Much of this site on a histidine phosphatase family protein from Nocardioidaceae is made of loops, where charged side chains sit beside nonpolar ones and exposed backbone. A binder has to cover the greasy patches without leaving the neighboring polar groups stranded, cut off from both water and a partner. Here, variants of a 119-residue nanobody were compared against that surface. All structures and binding changes were predicted by computer, and none was measured.

Target sequence: MTLFLVRHGRPLVDPTRPAAEWELDPTAYDDVWALRVSGRLPELAAWFCSPEPKATQTAQLLTDAGVGILDELREQERDTGWHADFEDCVRRAFADPDTAAAPGWEPIAATRDRLLPAVRRVLDVHGDQDVVLVGHGTAWTLLVAELTGRPPDLARWAEMAMPDVLVVP

Starting nanobody: QVQLQESGGGLVQAGGSLRLSCAASGYTGSFQVMAWYRQAPGKEREFVAAINRDGGTKYADSVKGRFTISRDNAKNTVYLQMNSLKPEDTAVYYCAAFRVSRFGINVYWGQGTQVTVSS

Here is the predicted structure of the unmutated complex.
């Protein structure tokens, strides 16, 4: 059993709505399709995704299989307000997991506490097959660190594409 | 370093017009969306208008039909033509630029320009 963590494709920016409600940009469909046909994803797997539209739409393009939606797979919660120093906010969140890195952001520890148990349940139920989860860059960076016992790989986070795949052996 | 600079604010009588401009510097690419927000005293910042790279627009209901957003992608500049101004349009107007990057969505803000509409 191998765990595949897929970051959603490039979102369509809508400044009238929260980022959590944004959809996959139609101009990104070709990039998602390229991932599908790349051979980087398993042919047979259990599929789950974040409830955010950009993630569900990415998953729908990646597989003909049924995809379960798990609320716990949503990104680190970030309230309203747009930040020019977004990268620094994310780095601070990982450096101090119990503290909100910016107004309206949940602490990374809160993200961990909902994310990790839900993923462990999926892995327990599907322990005899490959698992693909479609979601978000910060959530996946946190999840890999927790599952491997290693520090968060912020260098990989900074290089992560949309879409991208992280493999957890 | 990306910086946004607004201009064109001022005092105008009700029924009048103003044209706001916002030029972005420190970035040679094209922003996915440029937008205007405003904040009246004692109120939260609210969306006014946005325009995407392809010219698609969105407007708040309160300004629809009176305000027109446009952009010059080559200059990374966004404009807001404000017609038929009302006292309730009085606010500090902020320019915003949205860039999709590997890190996520970066949003850059200008310092704001005051628009005052007298009765």
């Amino acid at each position: 059993m191998t765990l595949f963590l897929v970051r959603h494709g490039r979102p369509l920016v809508d400044p009238t709505r929260p980022a959590a409600e944004w959809e996959l940009d139609p101009t990104a469909y070709d990039d998602v399709w390229a991932l599908r046909v790349s051979g980087r994803l398993p042919e047979l797997a259990a599929w789950f995704c974040s409830p955010e539209p950009k993630a569900t739409q990415t998953a729908q393009l990646l597989t003909d299989a049924g995809v379960g939606i798990l609320d716990e797979l949503r990104e680190q919660e970030r309230d309203t307000g747009w930040h020019a120093d977004f990268e620094d906010c994310v780095r601070r969140a990982f450096a101090d997991p119990d503290t909100a890195a910016a107004p309206g952001w949940e602490p990374i520890a809160a993200t961990r506490d909902r994310l990790l148990p839900a993923v462990r349940r999926v892995l327990d139920v599907h322990g005899d097959q490959d698992v693909v989860l479609v979601g978000h860059g910060t959530a996946w960076t946190l999840l890999v660190a927790e599952l491997t016992g290693r520090p968060p790989d912020l260098a990989r986070w900074a290089e992560m594409a949309m879409p991208d795949v992280l493999v957890v052996p | 370093q990306v910086q946004l600079q607004e201009s064109g604010g001022g005092l105008v009588q009700a029924g009048g017009s103003l044209r706001l401009s916002c030029a972005a510097s420190g970035y040679t690419g094209s922003f996915q969306v440029m937008a205007w927000y405003r904040q009246a005293p004692g109120k939260e910042r609210e969306f006014v208008a946005a325009i995407n790279r392809d010219g698609g627009t969105k407007y708040a209901d309160s300004v629809k039909g009176r305000f027109t957003i446009s952009r010059d992608n080559a200059k990374n500049t966004v404009y807001l033509q404000m017609n038929s101004l009302k006292p309730e349009d009085t606010a500090v107007y902020y320019c915003a630029a949205f860039r999709v990057s590997r890190f996520g969505i970066n949003v850059y803000w200008g310092q704001g320009t005051q628009v005052t509409v007298s009765s």

Numbering runs sequentially along each chain, with no antibody scheme. Residues belong to the nanobody unless labeled as the target's. Each step began from the current lead, the best design up to that point.

## Step 1: Position 100

Val100Leu, in CDR3, ranked far higher than the start and became the current lead. Valine had rested against target Arg10 and Pro11. Leucine kept both and also reached target Val13 and Met162, suggesting that its extra carbon filled spare nonpolar space. Nearby, Ile105 gained packing, and Asn106 formed a hydrogen bond to the backbone of target Ala84.

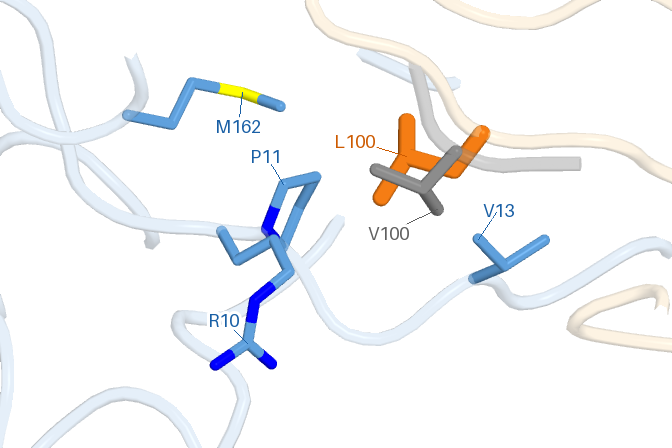
Val100Leu, with the old side chain in gray, the new one in orange, and target Arg10, Pro11, Val13 and Met162 in blue. Dashes in these pictures mark polar contacts in a single prediction; the description keeps to bonds found in a majority of the models.

## Step 2: Positions 99 and 106

Arg99Leu/Asn106Tyr, both in CDR3, scored far below the current lead. Position 99 had no steady target contact as either residue, while tyrosine gave up the hydrogen bond to target Ala84. Gln32 and Leu100 also lost touch with target Val13. Neither mutation could be blamed individually.

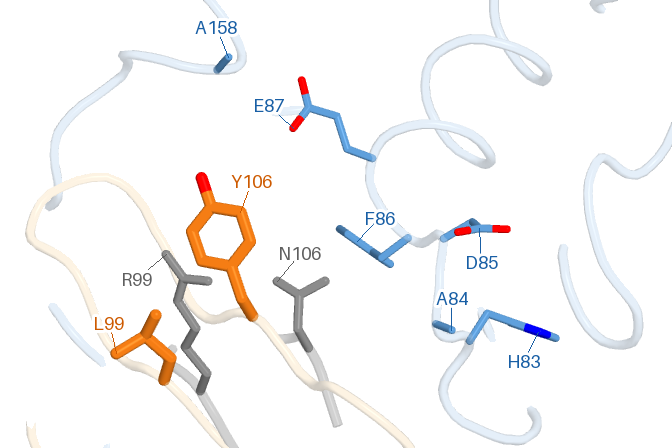
Arg99Leu/Asn106Tyr, with target His83 through Glu87 and Ala158.

## Step 3: A lysine and two phenylalanines

With Lys58Ser/Phe98Ile/Phe103Arg, the modelled interaction got much weaker. Lys58 in CDR2 had formed a salt bridge with target Asp14. In CDR3, Phe98 had covered target Val13, Pro15 and Trp82, and Phe103 had met target Glu87, Trp157 and Ala158. The variant could not be placed reliably, perhaps because it shed a charge pair and two rings at once.

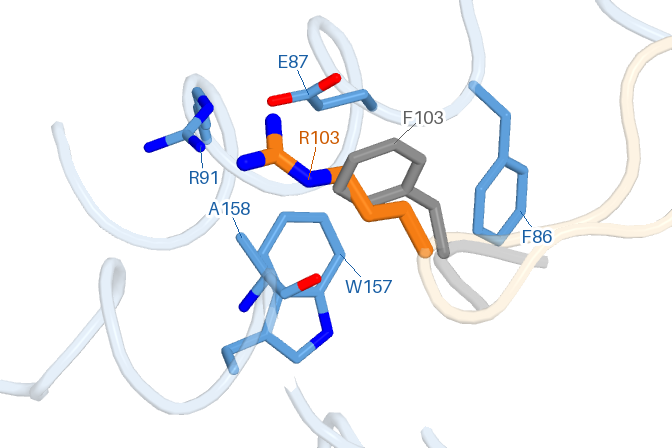
Phe103Arg laid onto the earlier design's pose, near target Glu87, Arg91, Trp157 and Ala158.

## Step 4: Neighbors late in CDR3

Asn106Asp/Val107Ile was computed to be strongly unfavorable. Asn106 had bonded to target Ala84, while Val107 had leaned on target Trp82 and made backbone hydrogen bonds with target His83 and Ala84. Their replacements only grazed the target, suggesting that the close backbone pairing was disturbed.

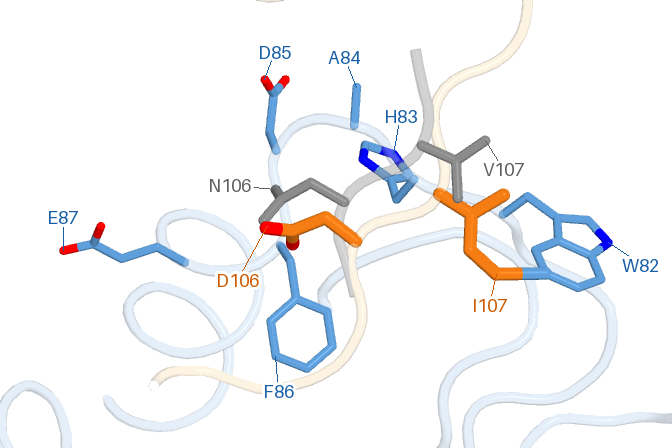
Asn106Asp/Val107Ile beside target Trp82 through Glu87.

## Step 5: Positions 53, 103 and 105

Arg53His/Phe103Val/Ile105Val ranked higher, and all three mutations were carried forward. In CDR2, histidine made a hydrogen bond to target Asp25, where arginine had lacked a steady partner. Val103 kept target Trp157 and Ala158 but let go of target Glu87, and Val105 retained target Val13, Trp22 and Trp82. The new bond may have helped, though Tyr37 and Asn106 lost theirs and no mutation was tested alone.

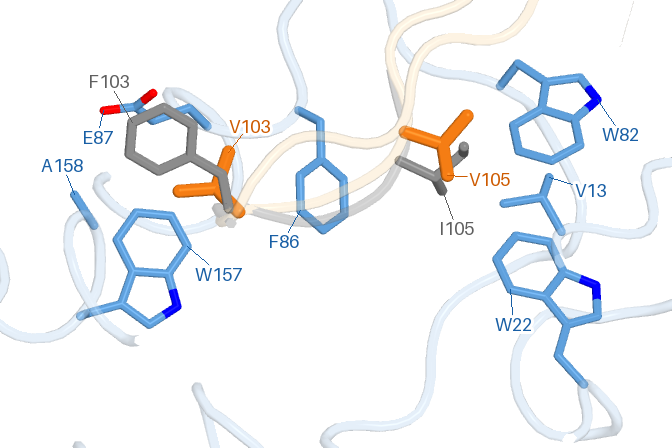
Phe103Val/Ile105Val among target Val13, Trp22, Trp82, Glu87, Trp157 and Ala158.

## Step 6: A ring at 106

Asn106Phe scored about level with the current lead and was not kept. By now asparagine only brushed target Ala84, and phenylalanine found no steady contact, so there was apparently little to lose or gain.

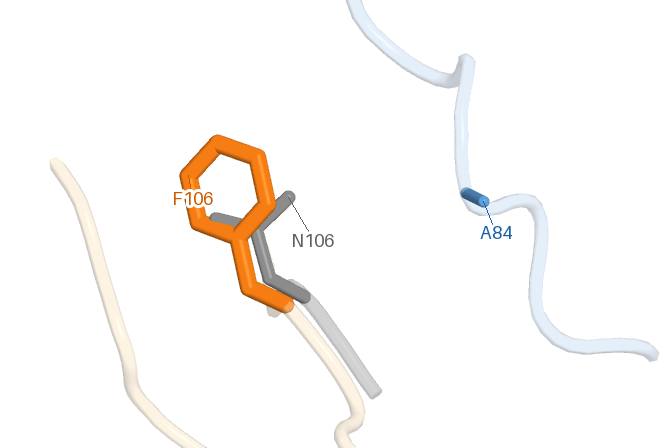
Asn106Phe next to target Ala84.

## Step 7: Across the three CDRs

Val33His/His53Arg/Phe98Glu was expected to reduce affinity sharply. Val33 in CDR1 and Phe98 had both lain against target Pro15, and His53 had bonded to target Asp25. No dependable arrangement of the complex emerged. Burying polar or charged groups against nonpolar surface is generally costly, which may have contributed.

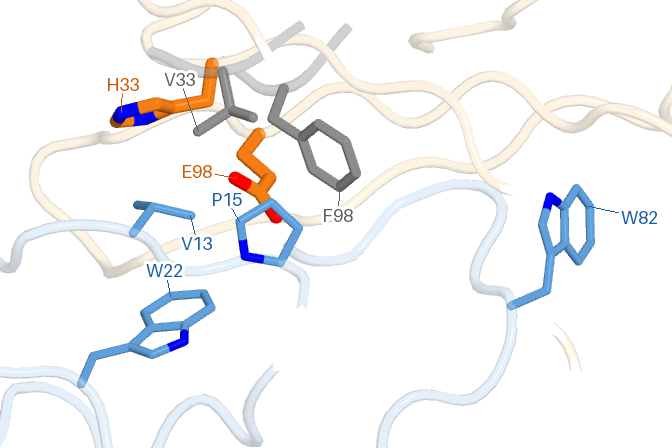
Val33His/Phe98Glu, with target Val13, Pro15, Trp22 and Trp82.

## Step 8: Positions 50 and 98

Ala50Lys/Phe98Leu ranked far lower. In CDR2, lysine pressed against target Pro15, which alanine had only skimmed, and Leu98 kept the ring's partners, target Pro15 and Trp82. These contacts did not explain the drop. A partly buried charge or the loss of a flat aromatic face might have been responsible.

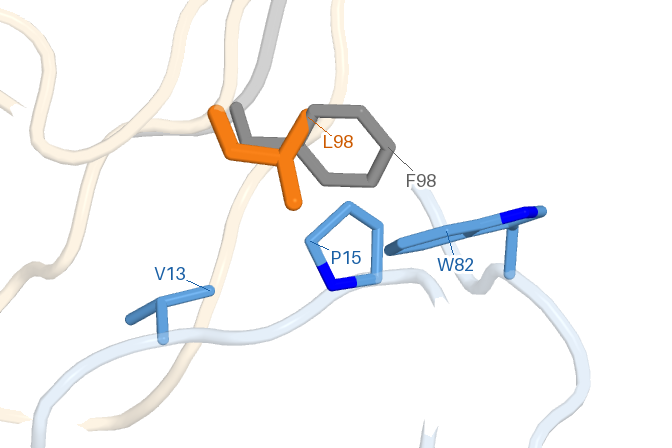
Phe98Leu beside target Val13, Pro15 and Trp82.

## Step 9: A ring at 105

Val105Phe made the modelled interaction much weaker. The ring still met target Trp22 and Trp82, but both it and Leu100 lost target Val13. Since valine and isoleucine had each reached all three, this space probably suited a compact aliphatic side chain better.

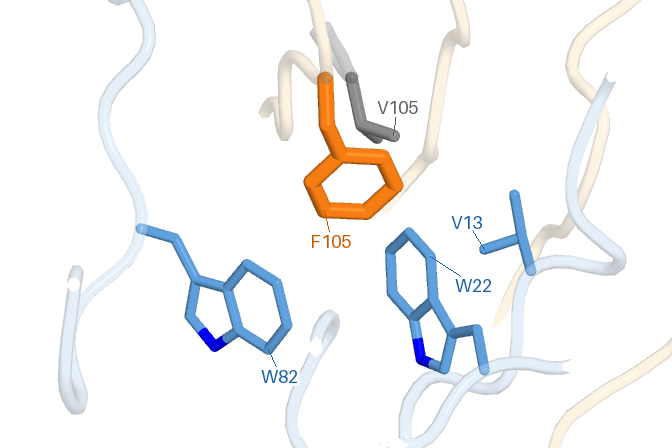
Val105Phe among target Val13, Trp22 and Trp82.

## Step 10: The middle of CDR3

Val103Trp/Gly104Met was computed to be highly unfavorable. Val103 had sat against target Trp157 and Ala158, with Gly104 just reaching target Phe86. The variant's placement was too uncertain to read contacts from. Crowding was one plausible cause, and losing glycine's backbone flexibility was another.

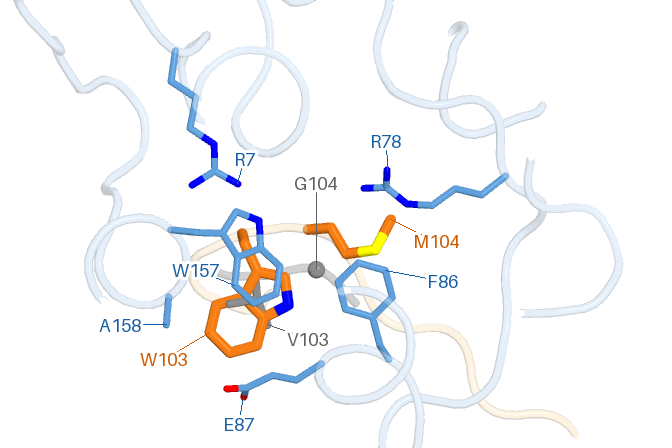
Val103Trp/Gly104Met, with target Phe86, Glu87, Trp157 and Ala158.

## Step 11: Positions 33, 53 and 102

Val33Ile/His53Tyr/Arg102Pro scored far below the current lead. Ile33 kept valine's partners, but Tyr53 lost the bond to target Asp25. In CDR3, Pro102 preserved a backbone hydrogen bond to target Arg7 while giving up arginine's packing and hydrogen bond with target Glu159. Val105 also lost packing, so the cost may have been shared.

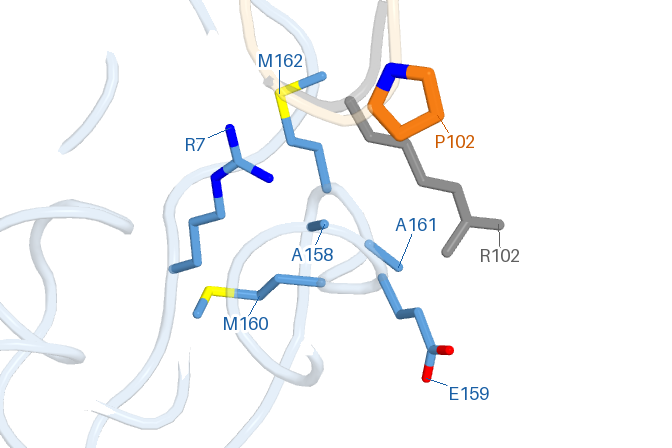
Arg102Pro near target Arg7 and Ala158 through Met162.

## Step 12: Positions 32, 58 and 103

Gln32Ser/Lys58Trp/Val103Phe ranked lower. Ser32 in CDR1 still touched target Val13, and Phe103 regained target Glu87. Trp58 traded the salt bridge with target Asp14 for a hydrogen bond and broader packing, while Val105 came away from target Val13 and Trp82. The added aromatic surface apparently did not repay those losses.

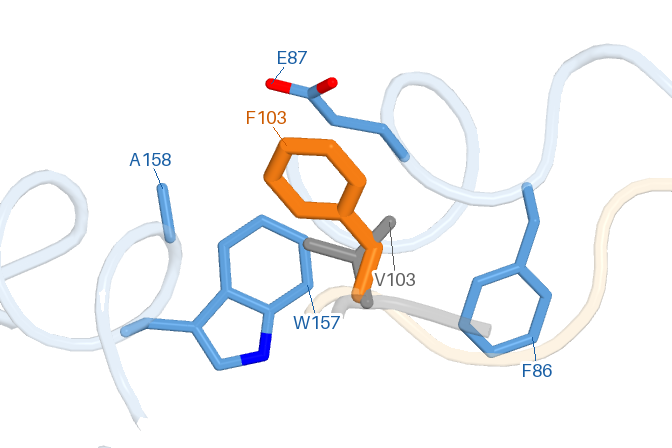
Val103Phe beside target Phe86, Glu87, Trp157 and Ala158.

## Step 13: A ring at 107

Val107Phe was expected to reduce affinity. Either side chain lay against target Trp82, so the larger one gained no new partner, and Val105 lost target Val13. The extra bulk may have nudged the loop out of position.

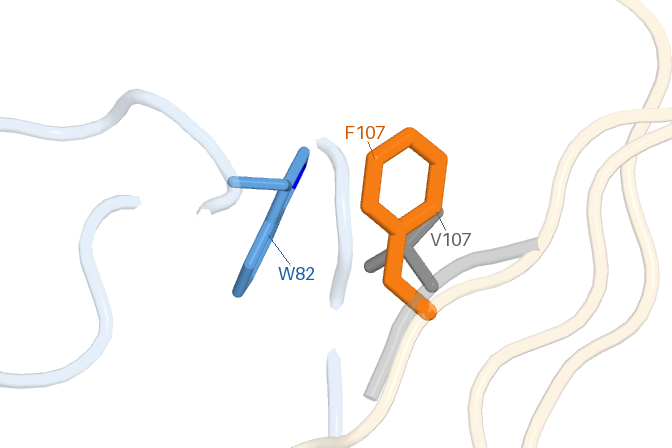
Val107Phe next to target Trp82.

## Step 14: Two tyrosines

His53Tyr/Asn106Tyr left the ranking essentially unchanged, and the current lead stayed. This time Tyr53 held the hydrogen bond to target Asp25 and also met target Thr27, suggesting that either polar ring could serve. Position 106 merely swapped a glancing contact with target Ala84 for one with target Glu87.

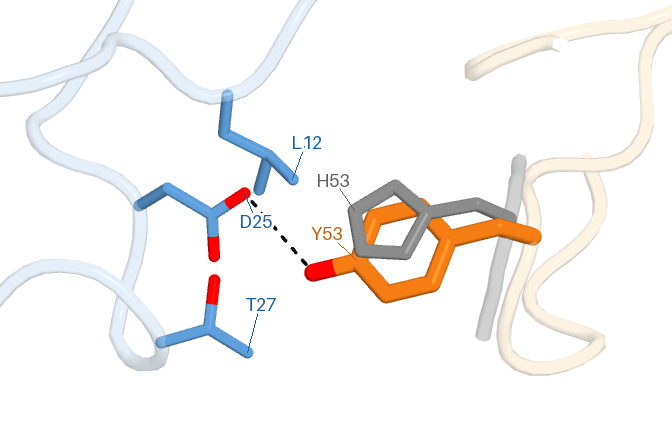
His53Tyr, with target Leu12, Asp25 and Thr27.

## Step 15: Positions 32 and 106

Gln32Asp/Asn106Tyr was computed to be favorable and became the current lead. Asp32 touched target Val13 as glutamine had, and Tyr106 only skimmed target Glu87. Elsewhere, like charges drew close: Asp54 to target Asp25, and Lys58 to target Arg17. None of this explained the gain. The neutral results with rings at 106 hinted at a role for Asp32, but it was never tested alone.

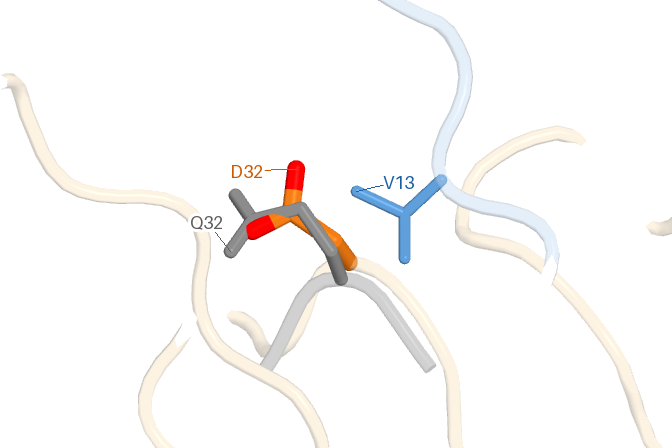
Gln32Asp beside target Val13.

## Step 16: Positions 102 and 106

With Arg102Gln/Tyr106Trp, the modelled interaction got weaker. Gln102 kept the backbone bond to target Arg7 but lost arginine's hydrogen bond to the backbone of target Glu159, along with packing against target Glu159 and Ala161. Trp106 remained peripheral. Arginine's lost reach seemed the likelier cause, though the pair was not separated.

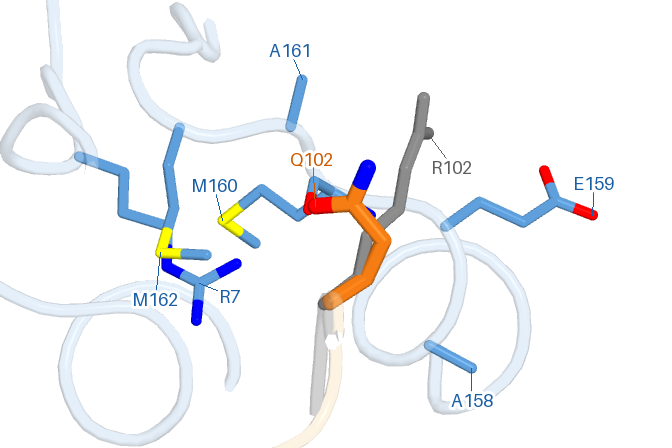
Arg102Gln near target Arg7, Glu159 and Ala161.

## Step 17: Histidine at 100

Leu100His ranked far lower. Histidine stayed against target Arg10 and bonded to the backbone of target Pro11, but gave up leucine's contacts with target Val13 and Met162. His53 also lost its bond to target Asp25. A new hydrogen bond appeared to be a poor substitute for nonpolar fit here.

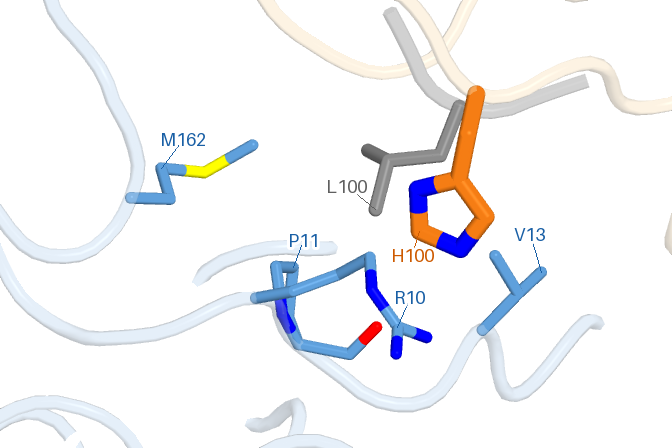
Leu100His among target Arg10, Pro11, Val13 and Met162.

## Step 18: Isoleucine at 107

Val107Ile scored far below the current lead. Valine had nestled against target Trp82, whereas isoleucine only brushed target Trp82, His83 and Ala84. Farther away, Asp32 lost target Val13 and His53 lost target Asp25. One added carbon seemed enough to shift the binder, and it may also have contributed to the drop in step 4.

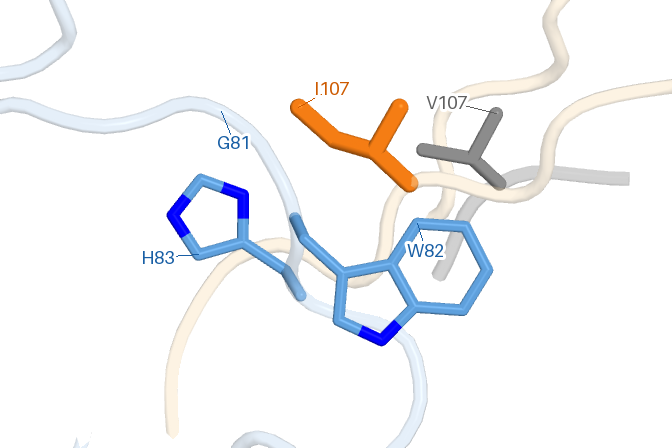
Val107Ile beside target Gly81, Trp82 and His83.

## What the predictions favored

The best design overall came from step 15 and ranked far higher than the start. It carried Gln32Asp/Arg53His/Val100Leu/Phe103Val/Ile105Val/Asn106Tyr, and its interface was predicted with confidence.

Final nanobody: QVQLQESGGGLVQAGGSLRLSCAASGYTGSFDVMAWYRQAPGKEREFVAAINHDGGTKYADSVKGRFTISRDNAKNTVYLQMNSLKPEDTAVYYCAAFRLSRVGVYVYWGQGTQVTVSS

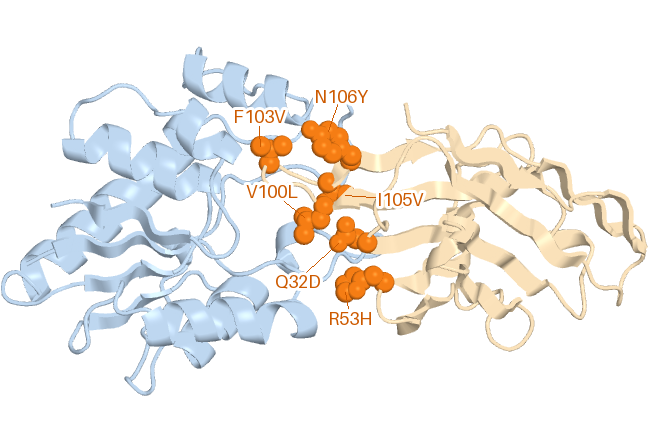
The whole final complex, with the target in pale blue, the binder in pale orange, and side chains that differ from the start as orange spheres.

The predictions favored a closely fitted nonpolar core carried by CDR3. Single mutations gave the clearest evidence: leucine at 100 to reach target Val13 and Met162, a compact side chain at 105 against target Trp22 and Trp82, and valine at 107 against target Trp82. Combined mutations gave less direct support for keeping Val33 and Phe98 around target Pro15, and Val103 against target Trp157 and Ala158, with Gly104 beside it.

Around that core, the favored design supplied specific polar partners: a hydrogen-bonding ring at 53 for target Asp25, lysine at 58 for target Asp14, and arginine at 102 for the backbone of target Glu159. Asp32 and Tyr106 were favored as a pair, although 106 made little contact.

The changes to avoid, by these predictions, were an aromatic ring at 105, extra bulk at 107, and polar or charged groups in the nonpolar core. More bulk was favored at 100, where it reached new nonpolar partners while preserving the existing fit.